Shaping a minibinder against a cystatin-A-like protein

The target is a cystatin-A-like protein from a bilaterian animal, and the binder is a 71-residue miniprotein. All structures and outcomes here are computed predictions, and none has been tested in the lab.

Target sequence: MATEGKDVILGGWGEETEATPEVQEICDKVKEQVQTTTGGTFTMYKALKYRSQIVAGTNYCVKIQITSAGDCDHVTIFQALPCNGGDLTVTDVQEKKTISDPIQPW

Starting design: QRPRLADLSPGEQEEAIRAMIRRAEVIREVARREGLSWSEAKALWREYYDEVEGMSVEEAVRFLERKYRAQ

Backbone model:
Amino acid sequence: MATEGKDVILGGWGEETEATPEVQEICDKVKEQVQTTTGGTFTMYKALKYRSQIVAGTNYCVKIQITSAGDCDHVTIFQALPCNGGDLTVTDVQEKKTISDPIQPW
Amino acid sequence: QRPRLADLSPGEQEEAIRAMIRRAEVIREVARREGLSWSEAKALWREYYDEVEGMSVEEAVRFLERKYRAQ
């Protein structure tokens, strides 16, 4: 079974950095999709840190705190180039993370 | 390890991105229809990857639904 083909998005990711208001805004725009994707009841929704990857658009992988106890999801979001409409799509979610878990979209 | 996405040609990047979006669409729709978690639906996708990778979204969703319901 060729599991490596579905992980072709590996490599080229920037270092983890603190989330900015702009990254929080991106996360806010896809919040409904994250909630429906995970079935989660979020008691908070704060982007903490992220990595980005420039690839005919931008992939973001964002550590989002979803409870006051420190439970996090790592959410992968593709942002299309402006010339392609700039649409945002949630392409993956890694659940059951902690604040300290490193962002590893690979 | 496979080549980094950022190192692929622009056309290959676009194809890989379309595949990632299609994968997510299939997983999300199967999860929604069958009441599965994202993790459960993703595992189902991975189990039948070879069968569904060439299918349209609608075809892949129906195929995975059938496989899940047969379990």

The binder starts with an N-terminal loop, followed by two helices that meet the target. L5 in the loop and Q13 and I17 in helix 1 lean on target V55, while I17, I21 and A24 run across target strand residues F78, T89 and T91. R28 reaches the target's helix and hydrogen-bonds to the backbone of target V90. From helix 2, W38 lies against target T37, D92 and V93, and K42 forms a salt bridge with target D92. This design is the first lead, and each mutant is built on the current lead and compared with it.

Mutant 1. The edits are A24Q and S39N. A24 rests on target T91, and S39 hydrogen-bonds to target E95. Introducing them sharply lowers predicted affinity, and the binder cannot be placed reliably. Glutamine may be too large where helix 1 meets the strand, though S39N could also contribute.

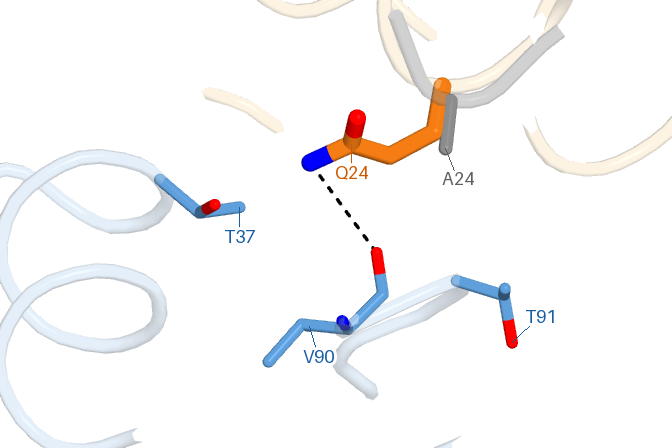
A24Q beside target T37, V90 and T91, with the old side chain gray, the new one orange and target residues blue. The close-ups each come from a single predicted structure, whose polar contacts are dashed; the description keeps to bonds found in a majority of the models.

Mutant 2. S39R replaces that same hydrogen-bonding serine, and D50E changes a helix 2 residue with no lasting target contact. Grafting them on improves the modelled grip, so this becomes the current lead. E50 stays off the target, and R39 sits near the like charge of target K96. Attraction to neighboring target E95 might compensate, but the contacts do not explain the gain.

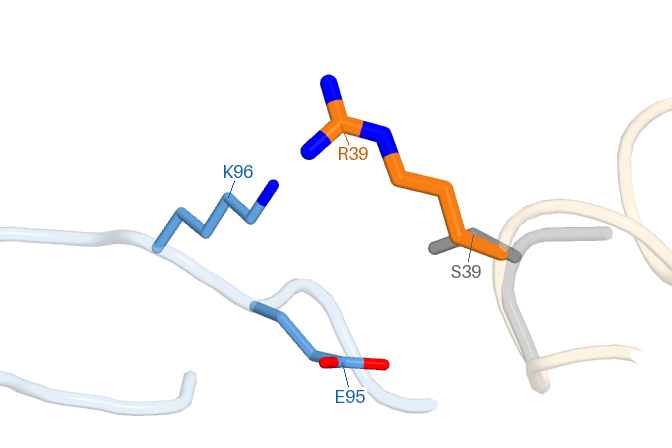
S39R with target E95 and K96.

Mutant 3. E14R, R23T and A24F all fall in helix 1, where E14 grazes target A56, R23 grazes target T91 and D92, and A24 rests on target T91. Given these edits, expected binding is greatly diminished, with no dependable pose. A bulky ring at 24 is a plausible cause, though not an isolated one.

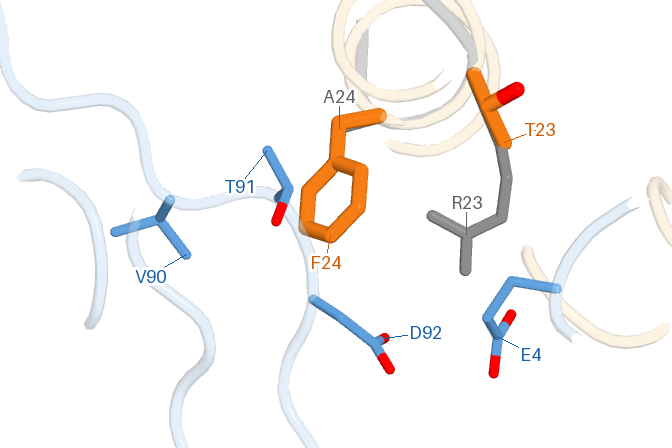
A24F and R23T overlaid on the lead's pose, near target V90, T91 and D92.

Mutant 4. E14Q and A24E revisit the residues beside target A56 and T91. The outcome is a large predicted loss of binding, and no clear placement emerges. Glutamate adds both bulk and a negative charge near target D92, and either could be costly.

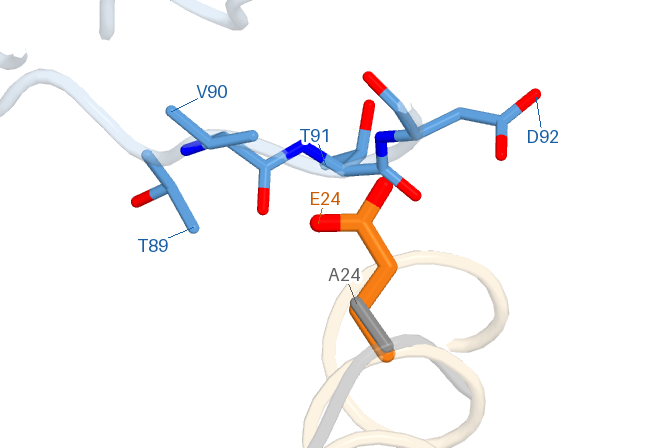
A24E overlaid on the lead's pose, near target T89, V90, T91 and D92.

Mutant 5. R2V alters a loop residue that brushes target K6, D7 and V8, and K42W replaces the salt-bridge partner of target D92. Introducing the pair lowers predicted affinity steeply and leaves the pose uncertain. Tryptophan cannot replace lysine's charge, which may account for part of the drop.

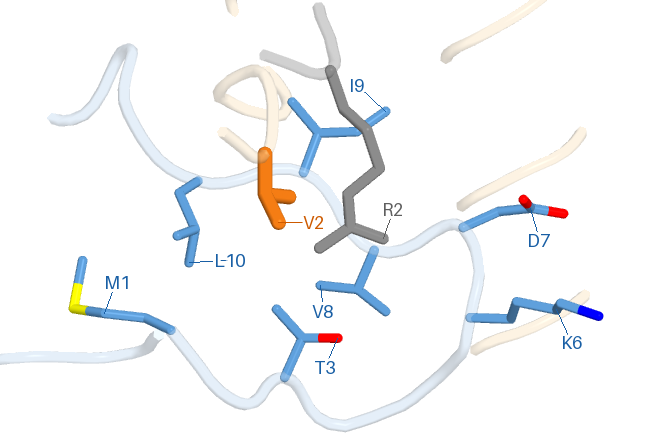
R2V overlaid on the lead's pose, near target K6, D7 and V8.

Mutant 6. This one combines P3A, M20F and K42R. P3 has no steady contact, M20 skims target N59 and T91, and K42 pairs with target D92. Grafting them on loosens the modelled grip. Yet R42 keeps the salt bridge, F20 meets target V8 and L10, and A3 makes backbone hydrogen bonds with target D7 and I9. R28 loses its packing against target T37, but the cause of the decline is unclear.

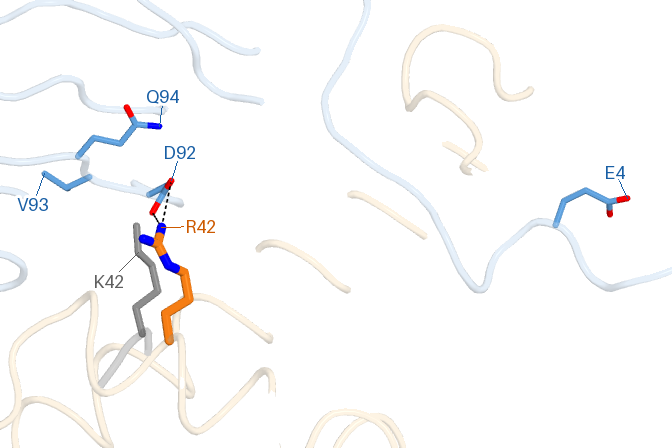
K42R with target E4, D92, V93 and Q94.

Mutant 7. The edits are P3F, E14D and R28Y. P3 is free of the target, E14 grazes target A56, and R28 hydrogen-bonds to target T37 and the backbone of target V90. Given these, expected binding is much diminished. The binder shifts, and although F3 bonds to the backbone of target I9, Y28 lies along target Q33, T36 and T37 without arginine's hydrogen bonds. Those bonds may hold helix 1 in register.

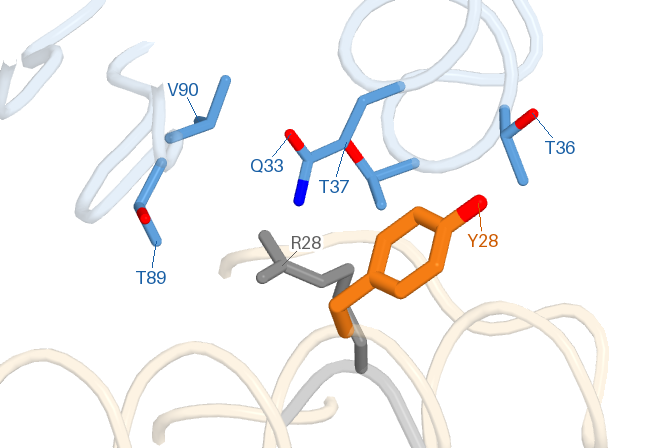
R28Y with target Q33, T36, T37 and V90.

Mutant 8. I17F enlarges the residue seated on target V55 and F78, and E53A trims one with no steady contact. The outcome is a large predicted loss. F17 keeps both partners and adds target N59, so the contacts offer no obvious explanation. The patch may prefer isoleucine's shape, or E53 may support the binder's fold.

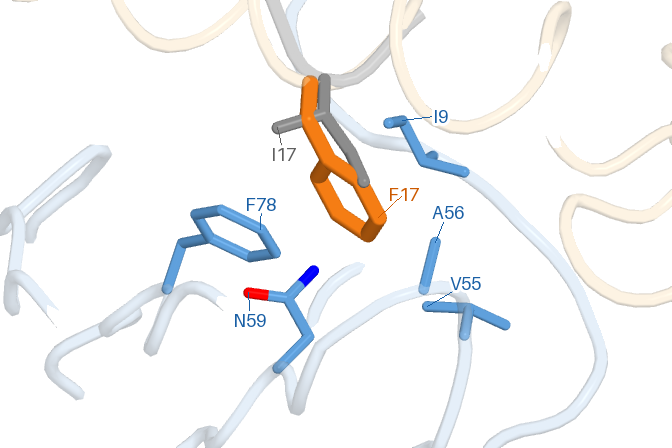
I17F with target V55, N59 and F78.

Mutant 9. Next come E15A, M20Q and R46M. E15 is off the interface, M20 skims target N59 and T91, and R46 brushes target T3 and E4. Introducing them raises predicted affinity greatly, and this becomes the current lead. Q20 hydrogen-bonds with target D7, M46 lies against target E4 and K6, and binder P3 pairs backbone to backbone with target L10. A15 stays out of contact. Together the edits seem to secure the target's N-terminal tail, though none can be credited alone.

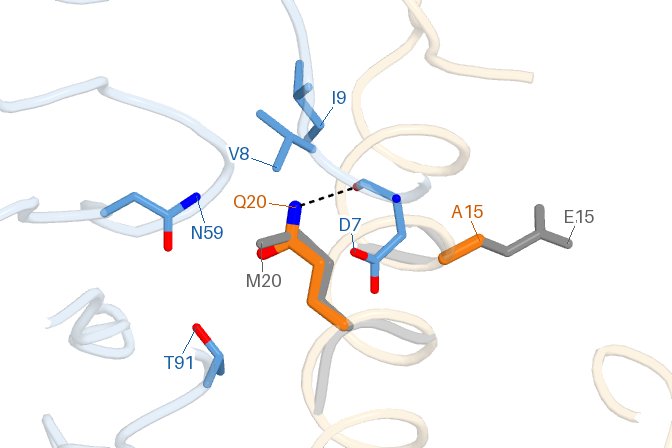
M20Q and E15A with target D7, V8, I9, N59 and T91.

Mutant 10. R2E reverses the charge of a residue now lying against target K6 and L10, and A19P changes one that grazes target D7. Grafting them on loosens the modelled grip severely. The pose moves, neither new residue holds the target, and P3 lets go of target I9 and L10. Proline tends to disrupt helices, so it may distort helix 1 just as the loop loses R2's support.

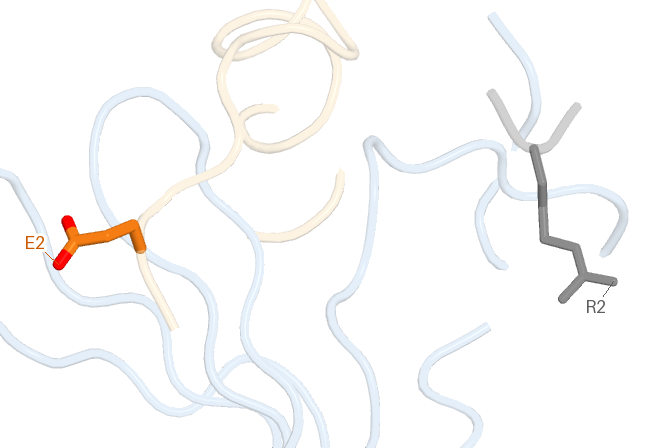
R2E with the earlier binder overlaid on the new pose, and no target residue close enough to draw.

Mutant 11. P3E, L5P and L8V rework the loop. All three original residues touch target I9, and P3 and L5 also make backbone hydrogen bonds with target L10. Given these edits, expected binding is diminished. E3 bonds to target G12 instead, P5 sits on target G11 and G12, and V8 of the binder loses contact. Proline has no backbone NH to donate, which probably helps undo the original pairing.

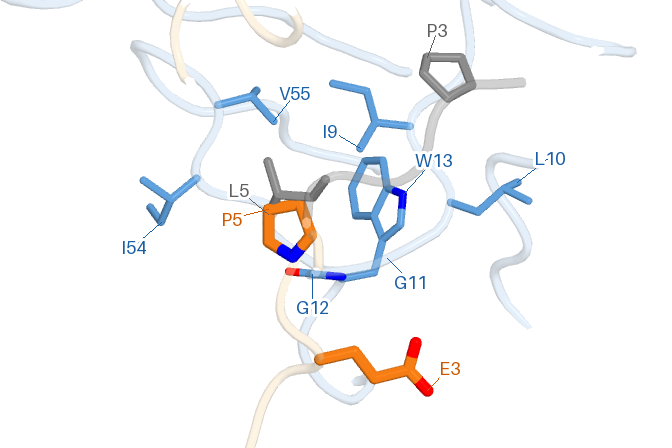
L5P and P3E with target I9, L10, G11 and G12.

Mutant 12. The edits are R4E, L8A and R39G. R4 touches target L10, L8 touches target I9, and R39 lies along target E95 and K96. The outcome is a predicted loss of binding. The binder shifts, E4 and A8 of its loop fall out of contact, and G39 only grazes target E95. Less side-chain contact at both sites is a likely reason.

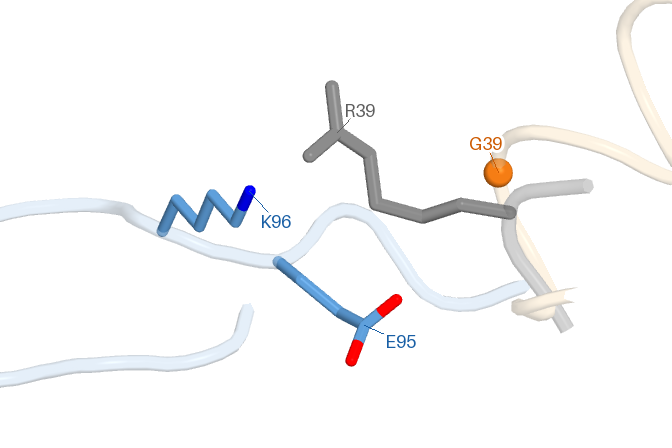
R39G with target E95 and K96.

Mutant 13. I17A, Q20I and R39S replace the residues meeting target V55 and F78, target D7, and target E95 and K96, respectively. Introducing them lowers predicted affinity sharply. A17 keeps only target F78, I20 turns to target I9 and T91, and S39 hardly reaches target E95. Isoleucine's side chain cannot hydrogen-bond, so the tail probably loses an anchor while the hydrophobic contact at 17 thins.

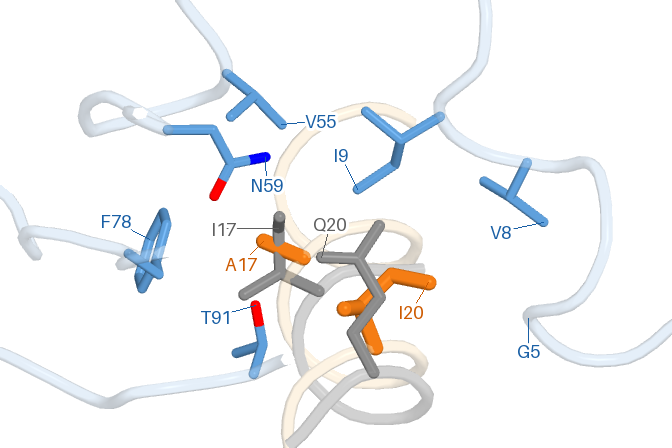
Q20I and I17A with target I9, V55, F78 and T91.

Mutant 14. R2Q, E14M and A24R change the residues beside target K6 and L10, target A56, and target T91. Grafting them on greatly loosens the modelled grip, and no trustworthy pose remains. Crowding at 24 fits the earlier mutants, although losing R2 may also matter.

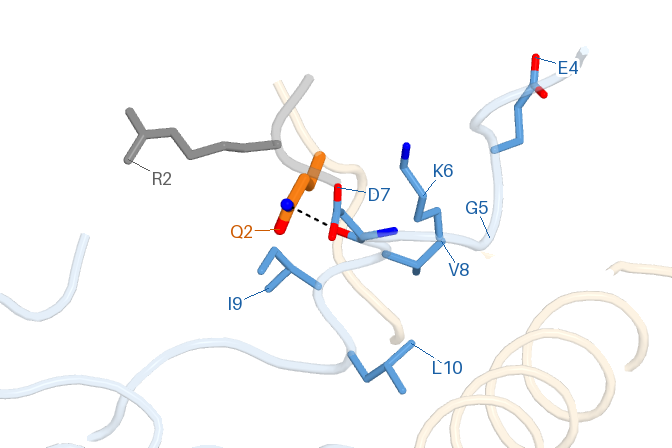
R2Q with target K6, D7, I9 and L10.

Mutant 15. I17S replaces the contact with target V55 and F78, and W38R replaces the ring against target T37, D92 and V93. Given both, expected binding is heavily diminished, and the placement is unresolved. Making a large hydrophobic residue polar on each helix probably removes too much of the interface's core.

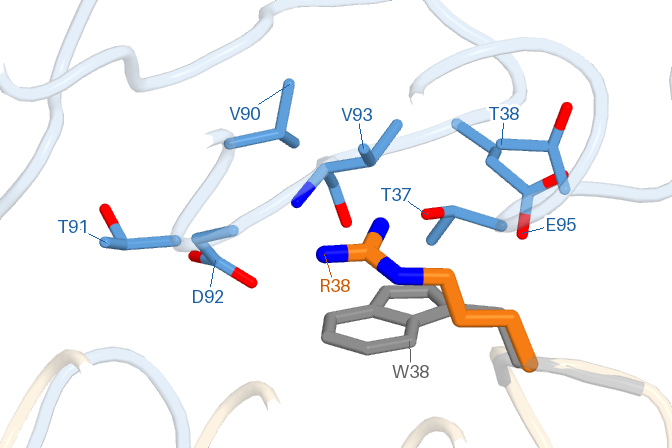
W38R overlaid on the lead's pose, near target T37, D92 and V93.

Mutant 16. This one carries Q1A, Q13W and A24Q. Q1 brushes target K6, Q13 hydrogen-bonds to the backbone of target A56, and A24 rests on target T91. The outcome is a large predicted loss, with no reliable pose. A24Q is shared with mutant 1, which adds to the suspicion of it, but tryptophan may also crowd the target loop around A56.

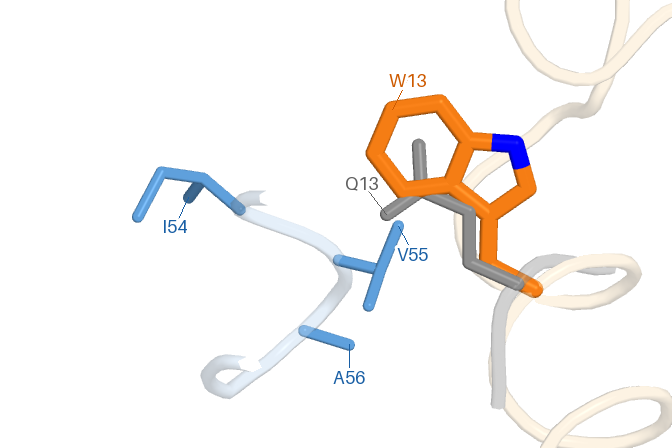
Q13W overlaid on the lead's pose, near target I54, V55 and A56.

Mutant 17. I17M and R28K are conservative edits to the residues that meet target V55 and F78, and target T37 and V90. Introducing them lowers predicted affinity substantially. M17 keeps its partners and adds target N59, while K28 keeps the bond to target V90 but loses target T37. The pose shifts and loop contacts slip. Arginine's broad tip may be needed to bridge the target's helix and strand.

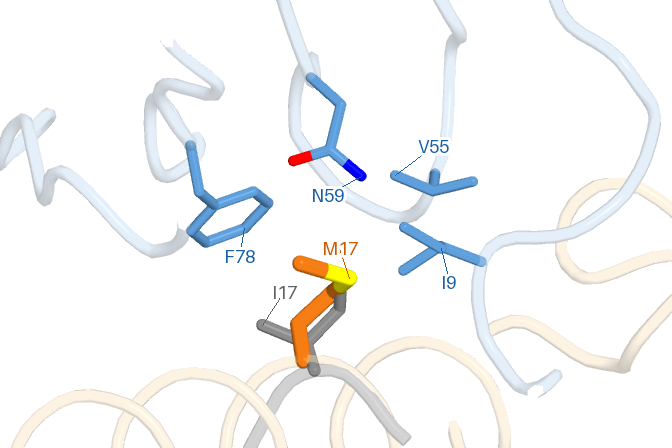
I17M with target I9, V55, N59 and F78.

Mutant 18. E14L and A24L put leucines in place of the residues beside target A56 and T91. Grafting them on loosens the modelled grip drastically. L14 settles against target A56 and L24 against target V90 and T91, but the binder moves and P3 loses the tail. The added bulk at 24 seems to fit only by displacing the binder.

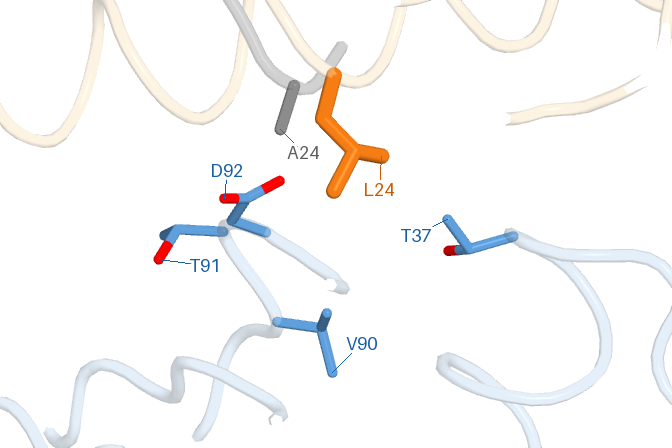
A24L with target T37, V90, T91 and D92.

Mutant 19. Q20N shortens a hydrogen-bonding partner of target D7. R23K changes a residue that forms a salt bridge with target D7 and bonds to the backbone of target T91. Given these, expected binding is much diminished. N20 loses target D7, K23 keeps only the salt bridge, and the shifted loop releases target L10. Reach and hydrogen-bond geometry appear to matter even when polarity and charge are preserved.

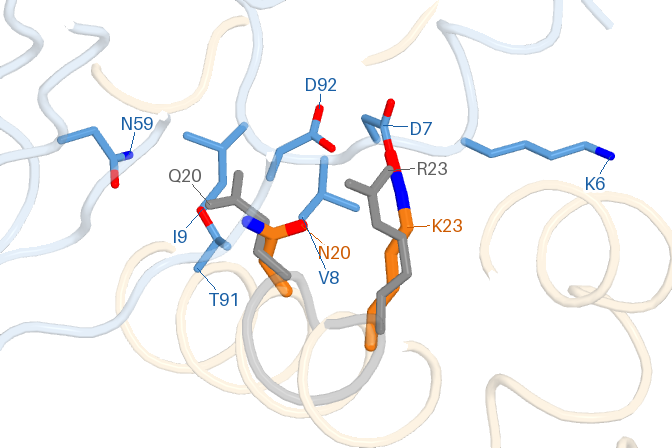
Q20N and R23K with target D7, N59, T91 and D92.

The best design is mutant 9, which carries S39R and D50E along with E15A, M20Q and R46M. Its predicted binding is far stronger than the starting design's, and its interface is modelled with confidence.

Final design: QRPRLADLSPGEQEAAIRAQIRRAEVIREVARREGLSWREAKALWMEYYEEVEGMSVEEAVRFLERKYRAQ

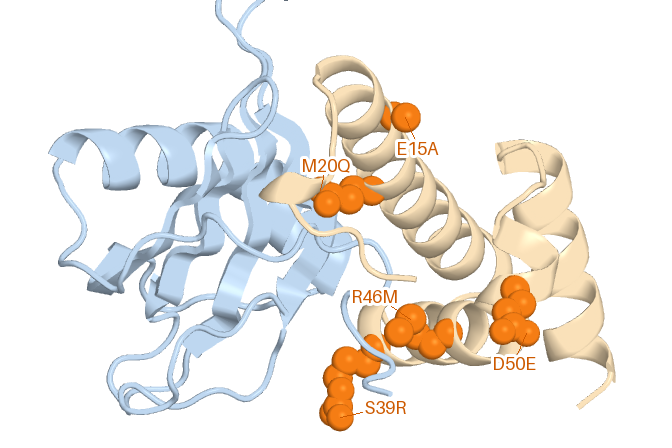
The final complex, with the target pale blue, the binder pale orange and side chains that differ from the start as orange spheres.

What does this target want? Edits always came in groups, so the preferences at single positions are inferences. Against the target's folded body, the predictions favor a small alanine at binder position 24 and a branched hydrophobic isoleucine at 17. They favor arginine at 28 to link target T37 and V90, tryptophan at 38, a long side chain such as arginine at 39, and lysine at 42 facing target E4 and D92.

They also favor holding the target's N-terminal tail. Q20 and R23 supply long polar side chains for target D7, and M46 lies against target E4 and K6. The binder's loop pairs its backbone with target L10, supported by R2 and R4, while P3, L5 and L8 provide hydrophobic cover for target I9.

The predictions argue against anything larger at 24, resizing I17, making 17 and 38 polar, and placing proline at 5 or 19. Even lysine for arginine at 23 or 28 appears risky, and new contacts seem to help little when they move the binder off the tail.